Q: A methionine sits exposed on a strand of this bacterial DUF190 domain-containing protein. How does the 68-residue minibinder meet it?

Target: MKLAGEGKLLRIFLGESDKVDHRPLYEVLVESAKKNGLAGATVLRGIEGFGANSRVIHTAKILRLSEDLPIVVEIVDAEDKIKEFLPSVDDLFEKSGSGGMVTIERADIVRYSPGKKQKG

Starting binder: MIAIARFKTYEEAEAFAQMLLDNGVAFVAYIDFDPDTGEWVVTGETRDTEIYFYYGGKPFKARMEPVQ

Backbone model:
């Protein structure tokens, strides 16, 4: 199955102005993650990362600044929880008609501390 | 890992490559045309093991191969 300390980092990349049913897509994604029992979700908003000091110009790369600010929804959980959630993400992107990207990478969970004191 | 994705249009390929670079998923991305299939092929090296891309809500999944 999976190792107790081994998990996955799911990142969902989308635009701040993306909508589904007139609601921010990132908000609906977080709600969906909660309903699907994911351990948590963090929304990150890019302010200037790619424009300021992450610009890399290489073969065939075209750097164009979007008017829409980038949003990243990050979820760290077990692989089976991540995989169970992916169809919901697909559905939300389809409904919104928005562009985006979803990545999964390995995450070695060195410490799993759900709060300041107790954990279930 | 090497992410590989094929698209019918240059616009889709460019959008995928741009998102790989903009989001720091890949450091370099290459766009090539395959005249045998008429497809635009994007490749990039990444530490991610799975990559999904959405263009106008339409889903694409990159093929992932180990780096040799």
């Amino acid at each position: 199955m999976k190792l107790a300390g081994e998990g996955k980092l799911l990142r969902i990349f989308l635009g701040e102005s993306d909508k589904v049913d007139h609601r921010p897509l990132y908000e609906v994604l977080v709600e969906s993650a909660k309903k699907n029992g994911l351990a948590g979700a963090t929304v990150l908003r890019g302010i200037e990362g790619f424009g300021a000091n992450s610009r890399v110009i290489h073969t065939a790369k075209i750097l164009r600044l979007s008017e829409d600010l980038p949003i990243v929804v990050e979820i760290v959980d077990a692989e089976d929880k991540i995989k169970e959630f992916l169809p919901s993400v697909d559905d939300l992107f389809e409904k919104s008609g928005s562009g985006g990207m979803v990545t999964i990478e390995r995450a070695d969970i060195v410490r799993y501390s759900p709060g300041k004191k107790q954990k279930g | 890992m090497i992410a590989i994705a094929r698209f019918k249009t240059y616009e889709e390929a460019e959008a995928f490559a741009q998102m790989l670079l903009d989001n720091g998923v890949a450091f370099v991305a290459y766009i090539d045309f395959d005249p045998d299939t008429g497809e635009w092929v994007v490749t990039g090296e990444t530490r991610d093991t799975e990559i999904y891309f959405y263009y106008g809500g339409k889903p694409f999944k990159a093929r992932m191969e180990p780096v040799q």

A: All structures and binding outcomes here are computed, not measured. That methionine, target M101, lies against binder F16, M19, L20 and I51. The binder's fourth strand pairs with the target's backbone at G100, V102 and I104.

Q: Should the binder mutation Y54I be avoided?

A: Yes, predicted binding drops sharply. On the fourth strand, Y54 hydrogen-bonds to target D90, pairs with G100 and nestles against F93, G99 and V102. Isoleucine yields no reliable pose, perhaps because it lacks both ring and hydroxyl. The start remains the working design.

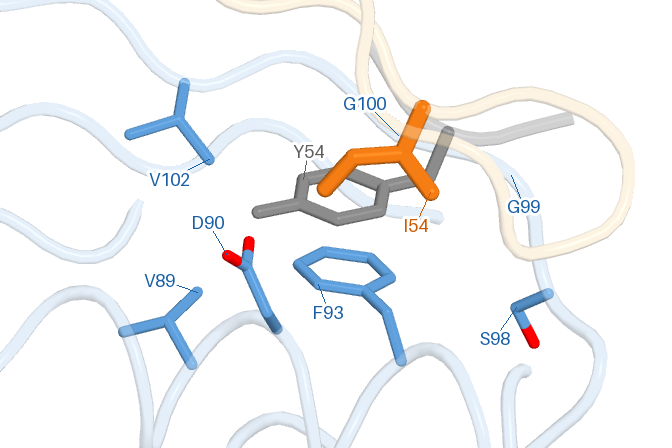
Y54I, with the old side chain gray, the new one orange, and target residues including D90, F93 and V102 blue. Only one of the repeated predictions is pictured each time, with dashes for its possible hydrogen bonds; the description keeps to bonds found in a majority of the models.

Q: What does E50G do to binding?

A: It severely impairs predicted binding. On the same strand, E50 forms a salt bridge with target K83 and pairs with I104. The glycine design cannot be placed with confidence; added flexibility may unsettle the strand.

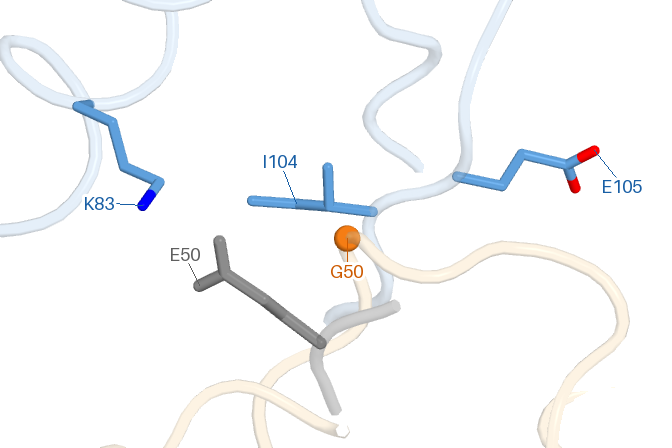
E50G, overlaid on the earlier design's pose, with target K83, I104 and E105.

Q: Does F27E sacrifice binding strength?

A: No, predicted strength improves, and this becomes the working design. Neither loop residue holds a target contact, so the cause is unclear. Elsewhere, binder E14 gains contact with target L63, binder Q18 with the backbone of target R64, and binder Y30 with target I57.

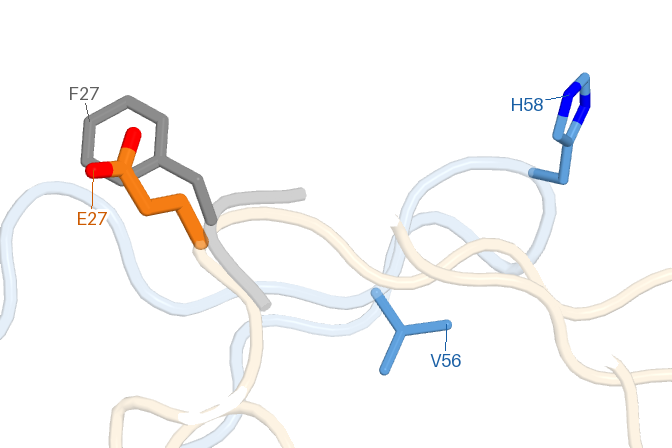
F27E with target V56 and H58.

Q: Is it correct that G57S outperforms the working design?

A: Incorrect; it is predicted to underperform. This loop glycine makes a backbone hydrogen bond with target S98, which serine loses. Glycine may allow a bend that serine adopts less easily.

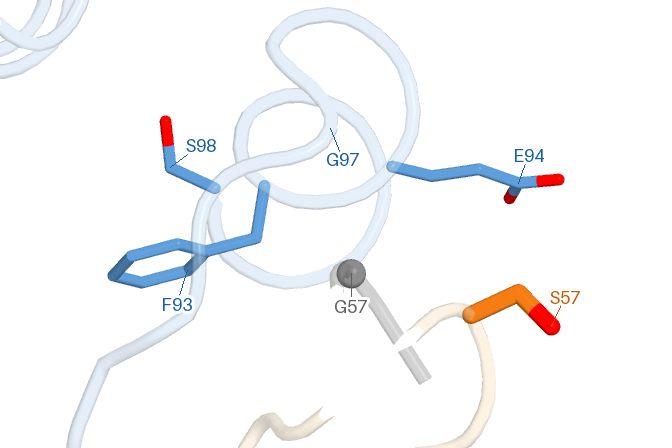
G57S with target F93, G97 and S98.

Q: Is D48A predicted to strengthen or weaken binding?

A: It is predicted to strengthen it, and is kept. Both residues touch target T103 from a binder loop, but alanine removes a negative charge beside target E105, probably easing repulsion. The gain comes despite losing the recent contacts of binder E14 and Q18.

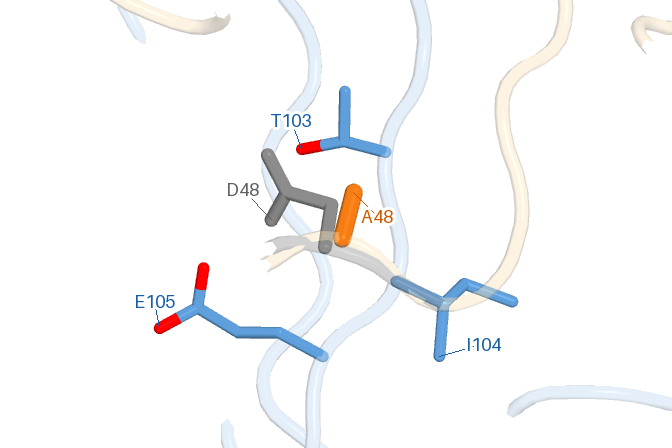
D48A with target T103, I104 and E105.

Q: Should P59K be avoided?

A: No, it boosts predicted binding and joins the working design. Proline, on the fifth strand, has no lasting contact, whereas lysine reaches target D90 and forms a salt bridge. That appears to outweigh the contacts lost by binder L21, Y52 and G57 with target R55, L86 and S98, respectively.

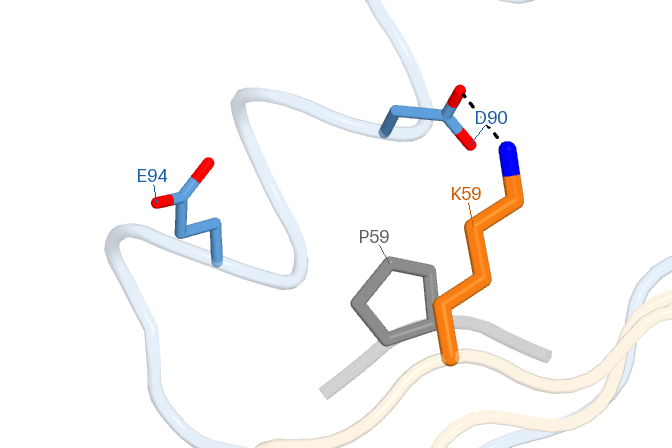
P59K with target D90 and E94.

Q: Explain what A48I does to binding.

A: It impairs modelled binding, so alanine stays. Isoleucine still touches target T103 and also reaches E105, but binder V25 loses target F13. The branched side chain may crowd this spot and shift nearby packing.

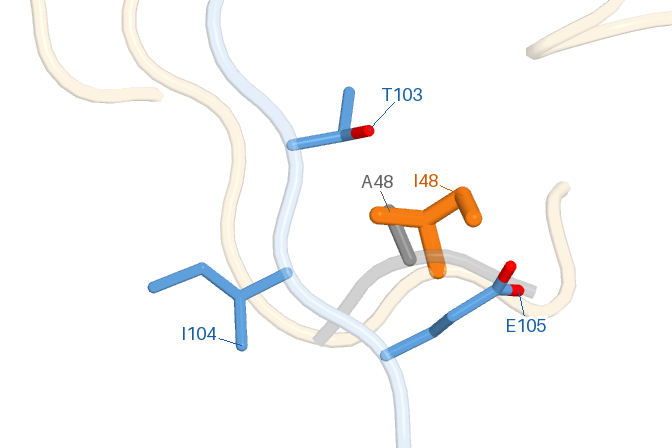
A48I with target T103, I104 and E105.

Q: Does Y30K sacrifice binding strength?

A: No, computed strength improves, and the mutation carries forward. Y30, on the second strand, rests against target I57, while lysine finds no consistent partner. The contacts do not explain the gain.

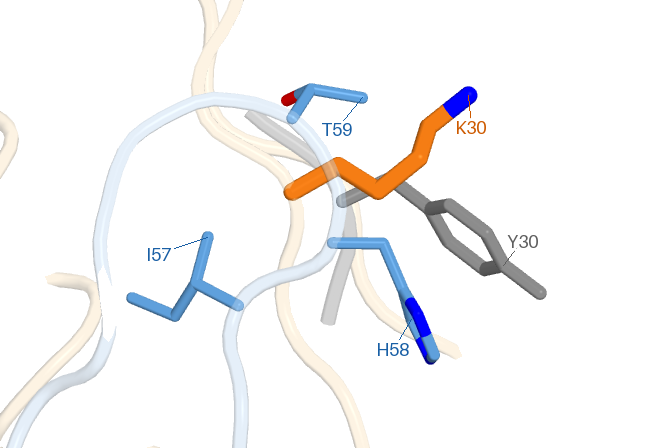
Y30K with target I57, H58 and T59.

Q: Is it correct to say that E14H outperforms the working design?

A: Incorrect; predicted performance is on par, so E14 stays. On the first helix, histidine touches target I62 where glutamate has no stable contact, but this brings no clear benefit.

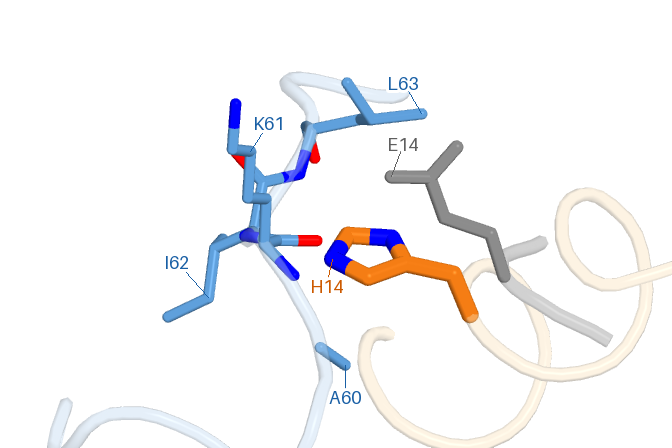
E14H with target K61, I62 and L63.

Q: Is Y54N expected to strengthen or weaken binding?

A: It is expected to weaken it greatly. Asparagine keeps the backbone bond to target G100 and contact with G99, but loses D90, F93 and V102. Together with Y54I, this suggests the site needs tyrosine's broad ring and polar tip, which neither smaller residue can replace.

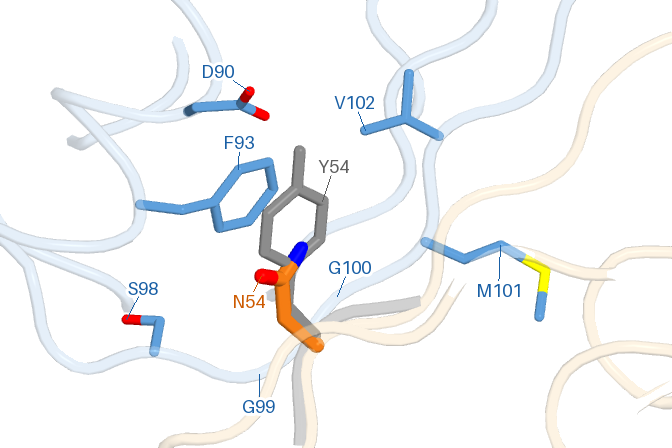
Y54N with target D90, F93, G100 and V102.

Q: Should Y52F be avoided?

A: Not necessarily; it is predicted to be neutral, though Y52 stays. Both rings lie against target V102 and keep the fourth strand paired with it, and phenylalanine also touches target L86. This hydroxyl seems dispensable.

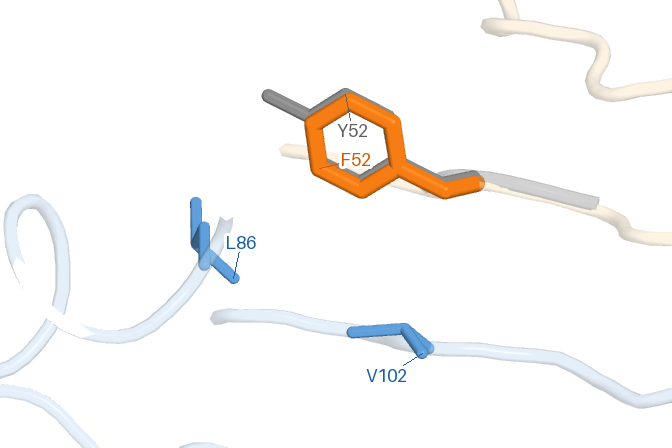
Y52F with target L86 and V102.

Q: What does A48D do to binding?

A: It impairs predicted binding. Aspartate retains contact with target T103 but restores the negative charge near E105, again suggesting repulsion. Binder F16 and L20 also lose target M101, although binder V25 gains it.

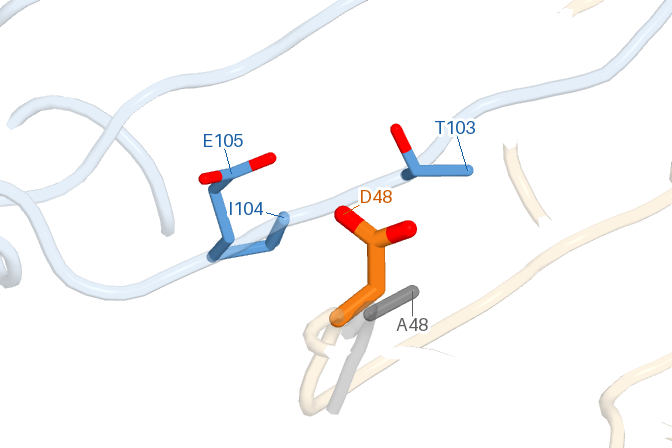
A48D with target T103, I104 and E105.

Q: Does E50K sacrifice binding strength?

A: Yes, predicted strength falls. Pairing and packing with target I104 survive, but the salt bridge to target K83 becomes a meeting of positive charges. That probably costs more than is gained by removing glutamate from beside target E79.

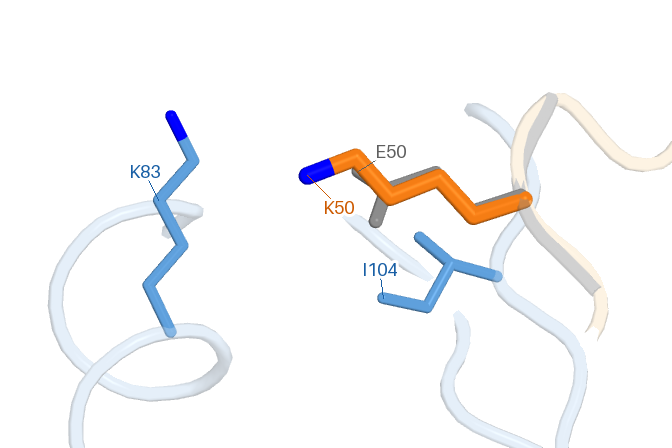
E50K with target K83 and I104.

Q: Is it correct that the Q18Y design outperforms the working one?

A: Incorrect; the two are predicted to be on par, and Q18 remains. This first-helix glutamine now has no persistent contact. Tyrosine reaches target H58, but that spot may be too peripheral to matter.

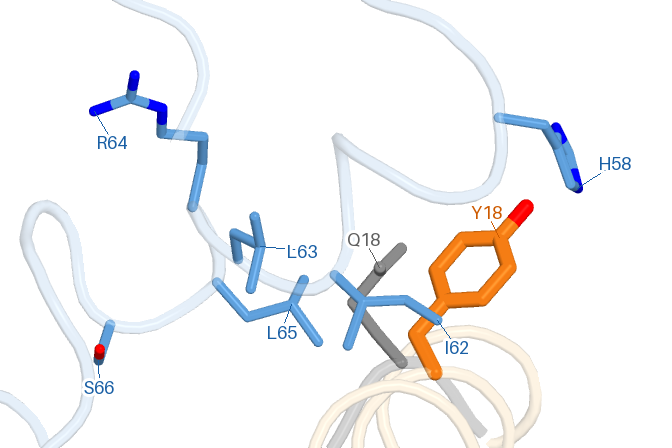
Q18Y with target H58, I62 and R64.

Q: Is E50M predicted to strengthen or weaken binding?

A: Neither; predicted binding stays about the same, and E50 is retained. Methionine gives up the salt bridge to target K83, keeps I104 and adds V102 and T103, while binder Y52 loses its packing against target V102. Nonpolar contact may compensate for the missing charge pair.

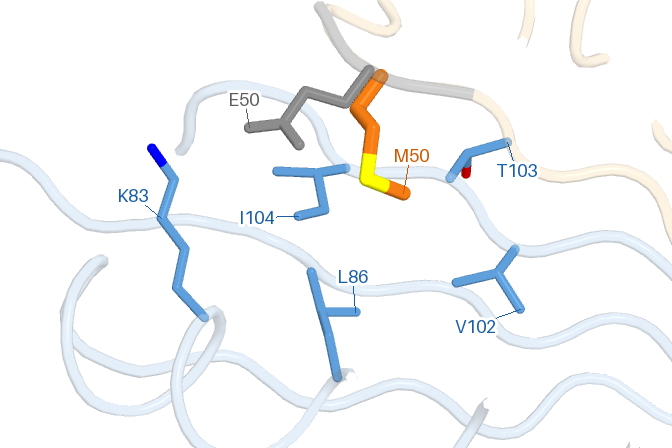
E50M with target K83, V102, T103 and I104.

Q: Should E50D be avoided?

A: Not necessarily; it is neutral in the predictions, and the working design stands. Aspartate keeps the salt bridge to target K83 and the pairing with I104, without approaching E79. The shorter acid apparently serves equally well.

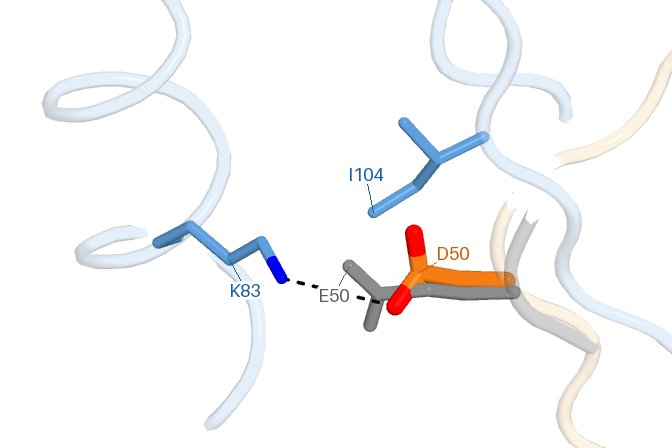
E50D with target K83 and I104.

Q: Explain what G24F does to binding.

A: It leaves predicted binding essentially unchanged and is not adopted. The loop glycine has no regular partner, and phenylalanine reaches target A52, perhaps too small a surface to help.

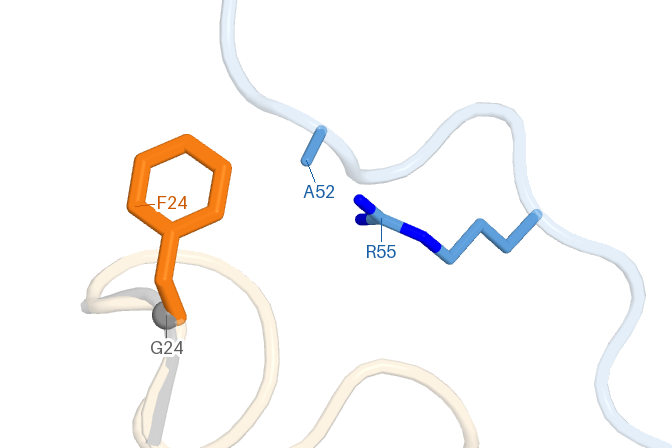
G24F with target A52 and R55.

Q: Which design comes out best overall?

A: The one combining F27E, Y30K, D48A and P59K, which is predicted to bind far better than the start and has a confidently modelled interface.

Final binder: MIAIARFKTYEEAEAFAQMLLDNGVAEVAKIDFDPDTGEWVVTGETRATEIYFYYGGKKFKARMEPVQ

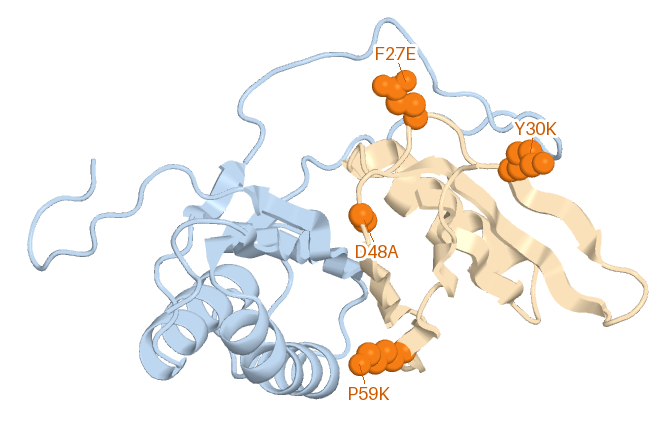
The final complex, with the target pale blue, the binder pale orange and side chains that differ from the start as orange spheres.

Q: What does this target want from a binder?

A: The predictions favor a strand in which binder T49, E50, Y52 and Y54 pair with the backbone of target I104, V102 and G100. Alongside it, nonpolar binder F16, M19, L20 and I51 cover target M101, while binder N23 and V25 meet target F13, though none of these six is varied here.

Among binder side chains, they favor tyrosine at 54 against target D90 and F93, a small uncharged residue at 48 beside target E105, and lysine at 59 to pair with target D90. Binder position 52 accepts tyrosine or phenylalanine, and 50 accepts either acid or methionine. Binder E27 and K30 are also favored, for reasons the contacts leave open.

They disfavor isoleucine or asparagine at 54, glycine or a positive charge at 50, aspartate or branched bulk at 48, and serine at 57. Extra rings at the binder's outlying positions 14, 18 and 24 add contacts without improving predicted binding.